Fitting a nanobody to a Limnobacter C40 family peptidase

The binder covers a surface of short helical stretches and neighbouring loops, mixing aromatic, polar and charged side chains, on a C40 family peptidase from Limnobacter. All structures and outcomes here are computed, not measured.

Target: MTYWAIQYLNKPWVSGGVGPDAFDCWGFVRYIKRHHEGVELPVIAVDGNDPRAVLKAFRQHPELQRYEVLEKNPQPGDVVLMKHSKHPTHCGVWIDADGGGVLHCAQGSGVVFQTLHSLKATGWAGVLFYRLKPEFQKA

Starting nanobody: EVKLVESGGGLVQPGGSLRLSCAASGSTSGLIIMGWYRQTPGKQRDLVADILSSGSPAYGDSVKGRFTISRDNTKNTVYLQMNSLKPEDTAVYYCYGRARNRLAYWGQGTQVTVSS

Modelled complex:
């Protein structure tokens, strides 16, 4: 991992964290998309410490029409939603480091990078990739 | 390599106004975001305001309605108009900028002091 991503590794998880020094899961994704890609993710009116509720609200947001949802073939910049069972409870950003993987901020571990293999090994049963459609990719 | 130079800080009475400027020089093509963070001793840096090259601004909650950020892409300069200043706005204000998938560049900081 040669990149800009190294500066974030091991930054701590804090409930409500929006950066640059500490993040929660959604706060990290929004920070990366704005600061590294110039993309403003939707404002989520449902707040707080419940990532399941935040990610549910994101998936139901009207601006999601600007996004393609995929189960395979991730690309750098995809928002990755991760689930143990039915509902996503965690999120990150796909980056091209080390053949590809998810950069995310988790309670207890802070910012880490994991491949899909590592995610499955740590219990994440499924992932979804949310990709901004080409016509909306200008900053 | 980008160099950021702040100006416009100083001492002002409560209710007063200041305008900060930050000029970027060097390899400034591709700066997608510029903005301002502030820090008081012993605390983490707080977002004051930032602005994308598209002109889309964001503000910290404590400054909404009082501060306005703007950006002149032809001069690679960002401006922060600070109105209705309060003692709690006292801090060192740091300019920052970032290109796509790069480390952030930070200015040296300028002191803003709001005191009667």
């Amino acid at each position: 991992m040669t990149y800009w991503a190294i500066q974030y590794l091991n930054k701590p998880w804090v409930s409500g964290g929006v950066g640059p020094d500490a993040f929660d899961c959604w706060g990290f994704v929004r920070y990366i998309k704005r600061h590294h890609e110039g993309v403003e993710l939707p404002v989520i009116a449902v707040d707080g410490n419940d990532p399941r509720a935040v990610l549910k609200a994101f998936r139901q947001h009207p601006e999601l029409q600007r996004y393609e949802v995929l189960e395979k073939n991730p690309q750098p910049g995809d928002v990755v939603l991760m689930k143990h069972s039915k509902h996503p409870t965690h999120c990150g950003v796909w980056i091209d480091a080390d053949g590809g993987g998810v950069l995310h901020c988790a309670q207890g571990s802070g910012v880490v990078f994991q491949t899909l293999h590592s995610l499955k090994a740590t219990g994440w049963a499924g992932v979804l990739f949310y990709r901004l459609k080409p016509e909306f990719q200008k900053a | 390599e980008v160099k950021l130079v702040e100006s416009g800080g100083g001492l002002v009475q409560p209710g007063g106004s200041l305008r900060l400027s930050c000029a970027a020089s060097g390899s400034t093509s591709g700066l997608i975001i510029m903005g301002w963070y502030r820090q008081t001793p012993g605390k983490q840096r707080d977002l004051v305001a930032d602005i994308l090259s598209s002109g889309s601004p964001a503000y910290g909650d404590s400054v909404k309605g009082r501060f306005t950020i703007s950006r002149d892409n032809t001069k690679n300069t960002v401006y922060l108009q600070m109105n209705s200043l309060k003692p709690e706005d006292t801090a060192v204000y740091y300019c920052y900028g970032r290109a796509r998938n790069r480390l952030a560049y930070w200015g040296q900081g300028t002191q803003v002091t709001v005191s009667s």

Numbering is sequential along each chain, not by an antibody scheme. Every swap is in the binder, and each trial is compared with the parent, the best design so far.

Problem 1. Would I32L with A99K hurt the binder's predicted grip?

Solution. No, it would improve it, and both swaps carry forward. In CDR1, Leu32 keeps isoleucine's packing on the target's His36 and Glu37 and adds Gly38, perhaps because leucine branches farther out. Position 99 in CDR3 has no steady contact before or after.

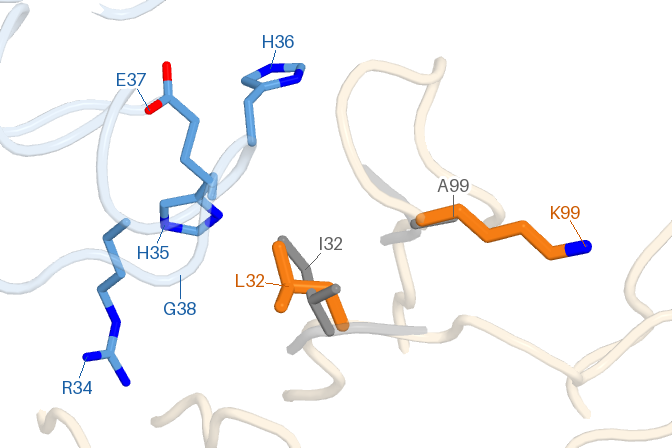
I32L and A99K near target residues Arg34 to Gly38, with old side chains gray, new ones orange and the target blue. Throughout, dashed lines are the polar contacts of just the one model drawn; the text follows the consensus of the predictions, so the two can differ.

Problem 2. How does predicted binding shift, if at all, with L52N and P57Q?

Solution. It shifts sharply downward, leaving no reliable pose. In the parent's CDR2, Leu52 rests on the target's Arg34 and Gly38, while Pro57 grazes Arg34. Losing either the greasy contact or proline's rigidity could matter.

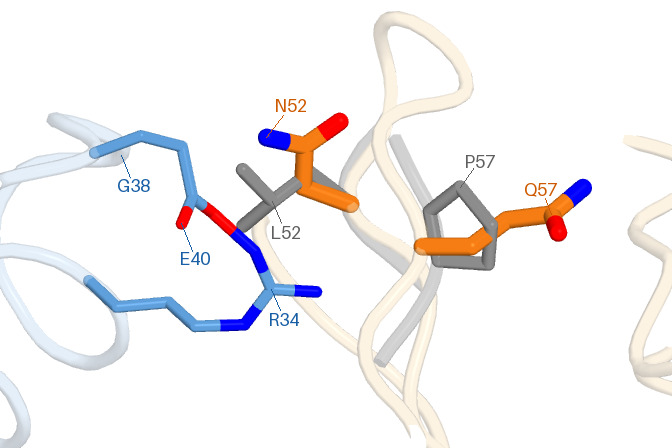
L52N and P57Q beside target Arg34, Gly38 and Glu40.

Problem 3. Would I51V with S56T be expected to bind less well than the parent?

Solution. No, about as well, and the parent stays. Val51, like isoleucine, only brushes the target's Arg34. Thr56 loses serine's hydrogen bond to target Glu40 but keeps the backbone bond to Arg34, suggesting that the Glu40 bond is dispensable.

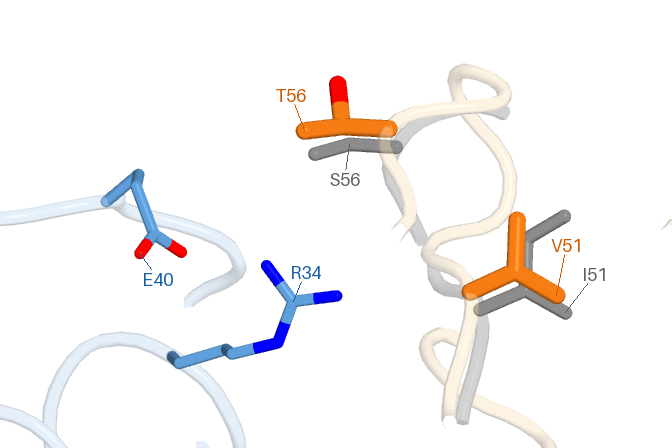
S56T and I51V beside target Arg34 and Glu40.

Problem 4. Are I33G and D50R predicted to strengthen or weaken binding?

Solution. To weaken it. Gly33 loses isoleucine's packing on the target's His35. Asp50 forms a salt bridge with target Arg34 and a hydrogen bond with His35, whereas Arg50, in a different pose, meets target Gln137, Lys138 and Ala139. Repulsion from Arg34 may drive the move.

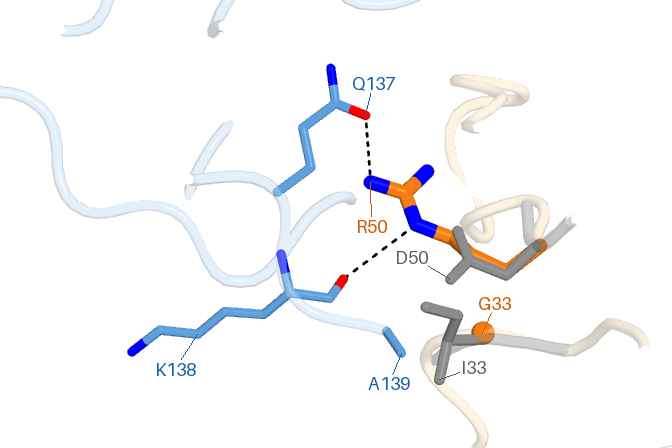
D50R and I33G with target Gln137, Lys138 and Ala139, the parent overlaid on the variant's pose.

Problem 5. Do I51D and R98I tend to improve or spoil modelled binding?

Solution. They spoil it badly, and no dependable pose emerges. The parent's Arg98, in CDR3, hydrogen-bonds to the target's Gln7 and lies against His35 and His36. Isoleucine's side chain cannot hydrogen-bond, and a charge at the probably inward-facing position 51 may also unsettle the nanobody.

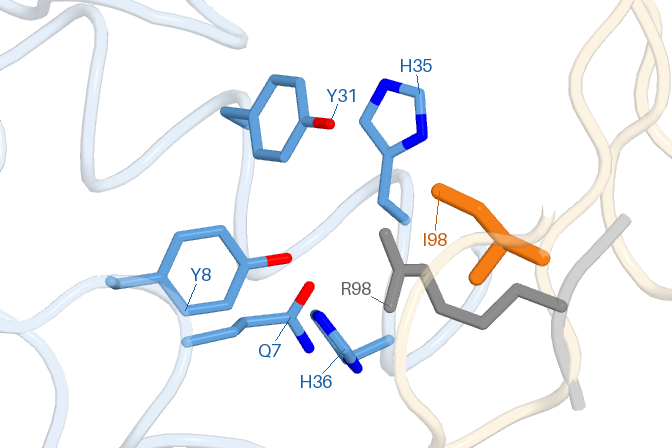
R98I among target Gln7, His35 and His36.

Problem 6. Are L52G and R98I tolerated without loss of predicted affinity?

Solution. No, much is lost, and the binder cannot be placed with confidence. Glycine removes the side chain covering the target's Arg34 and Gly38, while position 98 again loses its polar tip.

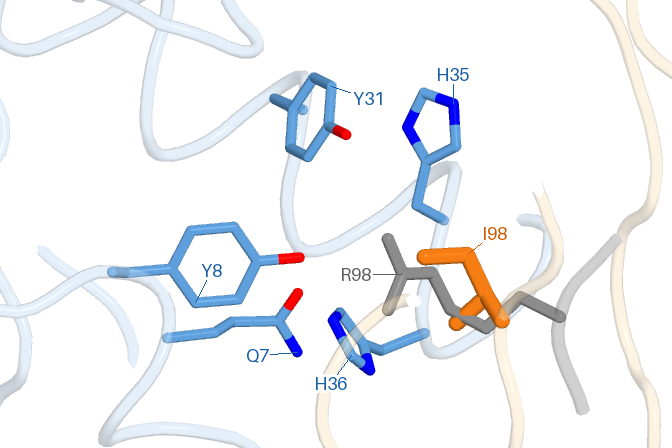
R98I near target Gln7, Tyr31 and His35.

Problem 7. Would L52V with R98D hurt the modelled grip?

Solution. Yes, severely, with no trustworthy pose. Valine is hydrophobic but may not reach the target's Gly38. Aspartate shortens position 98 and reverses its charge beside the target's histidines.

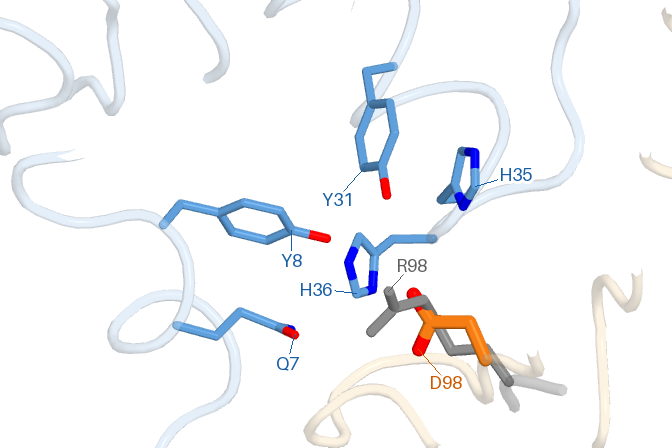
R98D beside target Gln7, His35 and His36.

Problem 8. How does computed binding shift with R98Y and R100V?

Solution. Steeply downward, and the pose is uncertain. The parent's Arg100 lies on the target's Glu37 and hydrogen-bonds to its backbone, a bond valine's side chain cannot make. A rigid ring at 98 may also fit poorly.

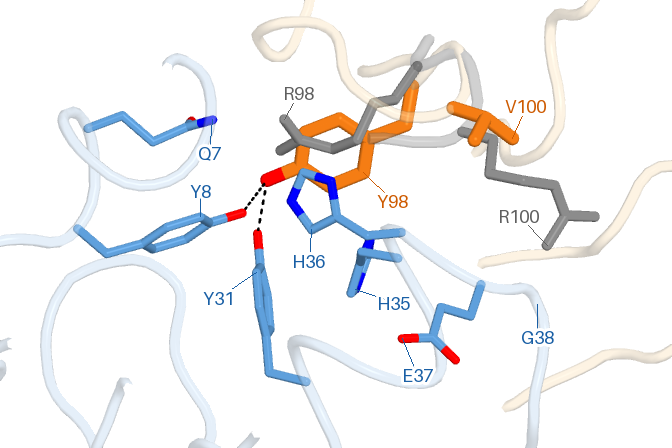
R98Y and R100V near target Gln7, His35, His36 and Glu37.

Problem 9. Would L52Q with N101G be expected to bind less well than the parent?

Solution. Yes, far less well, without a settled pose. Asn101 rests on the target's Trp4 and pairs backbone to backbone with His36. Glycine removes that packing and may loosen CDR3, while glutamine makes position 52 polar.

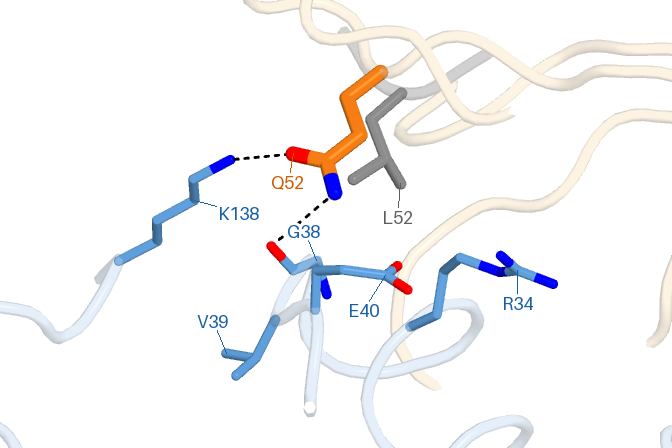
L52Q beside target Arg34, Gly38 and Glu40.

Problem 10. Are Y96F and R98K predicted to strengthen or weaken binding?

Solution. To weaken it. Phe96 still presses on the target's His35 but loses tyrosine's hydrogen bond to it. Lys98 bonds to target Tyr8 and His35 instead of Gln7 and gives up arginine's packing on both histidines. Keeping a ring and a positive charge appears insufficient.

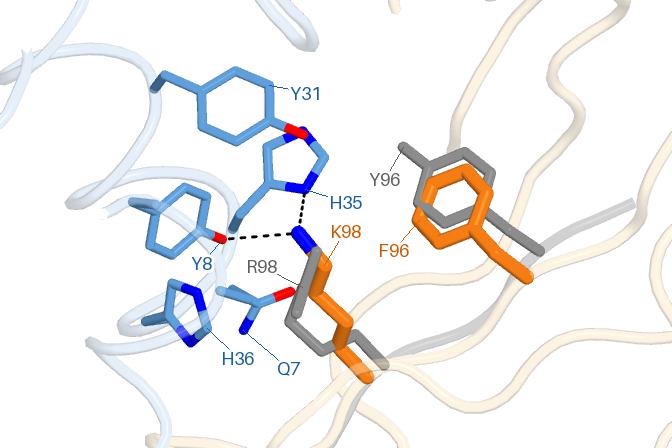
R98K and Y96F among target Gln7, Tyr8, His35 and His36.

Problem 11. Do Y96I and R102S tend to improve or spoil predicted binding?

Solution. They improve it, and both join the parent. Ile96 gives up tyrosine's contacts with the target's His35, so these seem nonessential. Arg102 only skims target Trp4, Gln7 and His36, whereas Ser102 makes a backbone hydrogen bond to Gln7. The binder's Ile33 gains packing on Arg34, its Arg98 gains a bond to His35, and its Asn101 bonds differently to His36. Smaller side chains may let CDR3 settle closer.

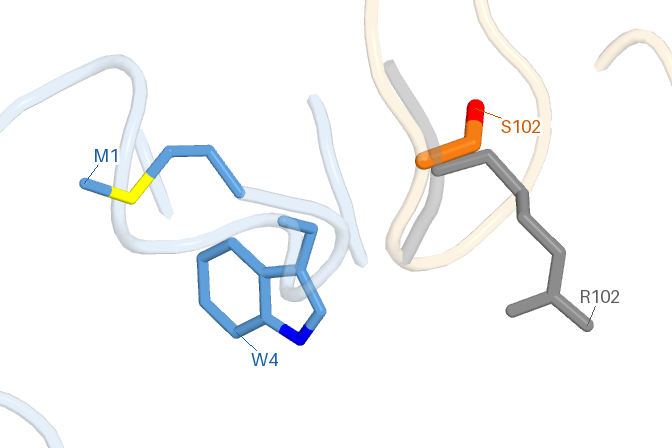
R102S near target Met1 and Trp4.

Problem 12. Are P57T and L103T tolerated without loss of predicted affinity?

Solution. Yes, with little change, so the parent stays. Thr57 grazes the target's Arg34 as proline does, and Thr103 reduces leucine's packing on target Gln7 to a light touch. Proline seems dispensable, which points toward L52N in trial 2.

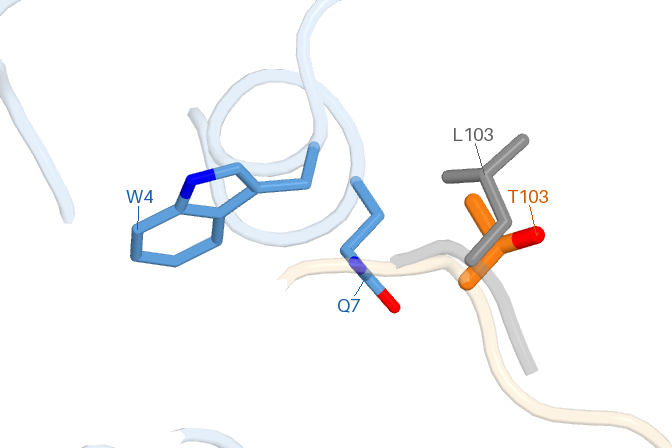
L103T beside target Trp4 and Gln7.

Problem 13. Would D50W with R98E hurt the predicted grip?

Solution. Yes, greatly, and no convincing pose is found. Bulky tryptophan cannot replace Asp50's salt bridge with the target's Arg34. Glutamate puts a negative charge where Arg98 bonds to target Gln7 and His35.

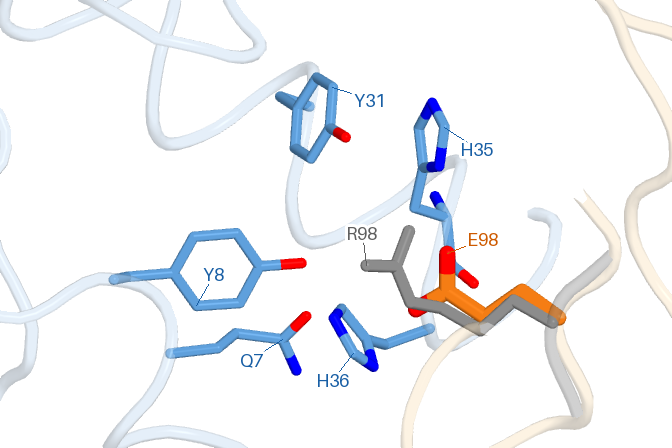
R98E near target Gln7, His35 and His36, the variant overlaid on the parent's pose.

Problem 14. How does modelled binding shift with K99R and R100L?

Solution. Far downward, with no reliable pose. In this parent, Lys99 only brushes the target's His35, and Arg100 its His36 and Glu37. Such faint contacts do not explain the drop, though losing a positive charge near Glu37 may contribute.

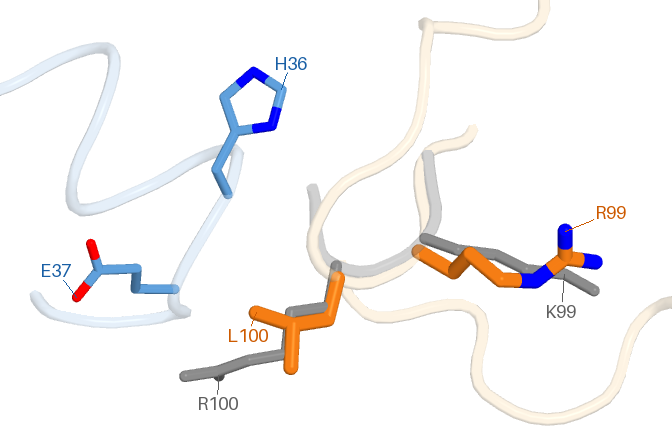
R100L and K99R beside target His36 and Glu37.

Problem 15. Would I33N with I51T be expected to bind less well than the parent?

Solution. Yes, much less well, and its placement is uncertain. Ile33 covers the target's Arg34 and His35, and asparagine offers less nonpolar surface. Position 51 scarcely meets Arg34, but a polar threonine might disturb the nanobody's own packing.

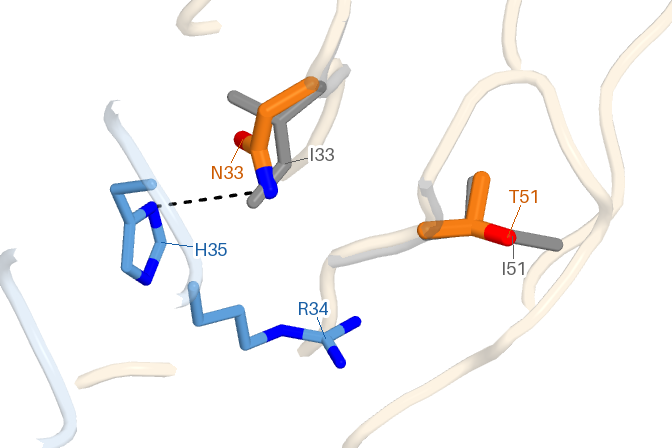
I33N and I51T beside target Arg34 and His35.

Problem 16. Are I33Y and R98N predicted to strengthen or weaken binding?

Solution. To strengthen it, and both are kept. Tyr33 retains the packing on the target's Arg34 and His35 and adds a hydrogen bond to His35. Asn98 loses arginine's contacts with Gln7 and His36 but still packs against and bonds to His35. The binder's Tyr37 now meets His35, and its Lys99 and Arg100 gain backbone bonds to His36 as Asn101 loses one. A compact residue at 98 may make room for the ring at 33, though neither swap is tried alone.

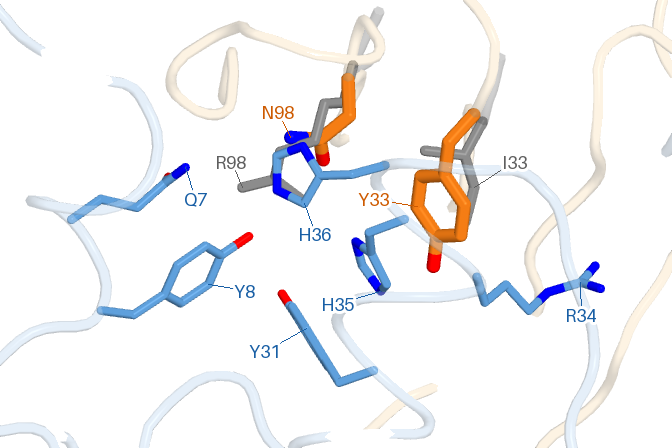
R98N and I33Y among target Gln7, Arg34, His35 and His36.

The best design carries I32L, I33Y, Y96I, R98N, A99K and R102S. It is predicted to bind far better than the start, with a confidently modelled interface.

Final nanobody: EVKLVESGGGLVQPGGSLRLSCAASGSTSGLLYMGWYRQTPGKQRDLVADILSSGSPAYGDSVKGRFTISRDNTKNTVYLQMNSLKPEDTAVYYCIGNKRNSLAYWGQGTQVTVSS

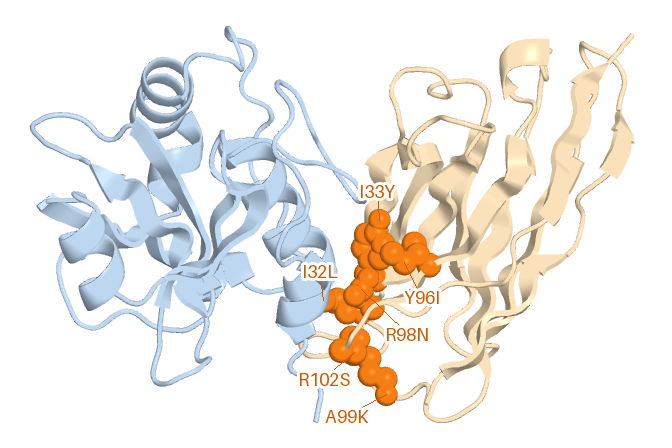
The final complex, target pale blue and binder pale orange, with side chains that differ from the start as orange spheres.

The predictions favor a binder that wraps the target's Arg34 to Gly38, although paired swaps leave individual credit uncertain. Around Arg34, they favor acidic Asp50, hydrophobic Leu52 and a backbone bond from position 56. His35 suits tyrosines at binder positions 33 and 37 with a small, neutral amide at 98, while Leu32 covers target His36 to Gly38. The binder's Lys99 and Arg100 make backbone bonds to His36, and Asn101 through Ala104, with a small serine at 102, meet target Trp4 and Gln7. Framework residues, including Arg45 and Trp106, add contacts around target Pro20 and Asp21.

The predictions argue against losing the acid at binder position 50, shrinking or polarizing Leu52, putting glycine or asparagine at 33, placing an acid or a hydrophobic residue at 98, or trading Arg100 for a nonpolar side chain. Valine at 51 and threonine at 56, 57 or 103 appear tolerated but bring no predicted gain.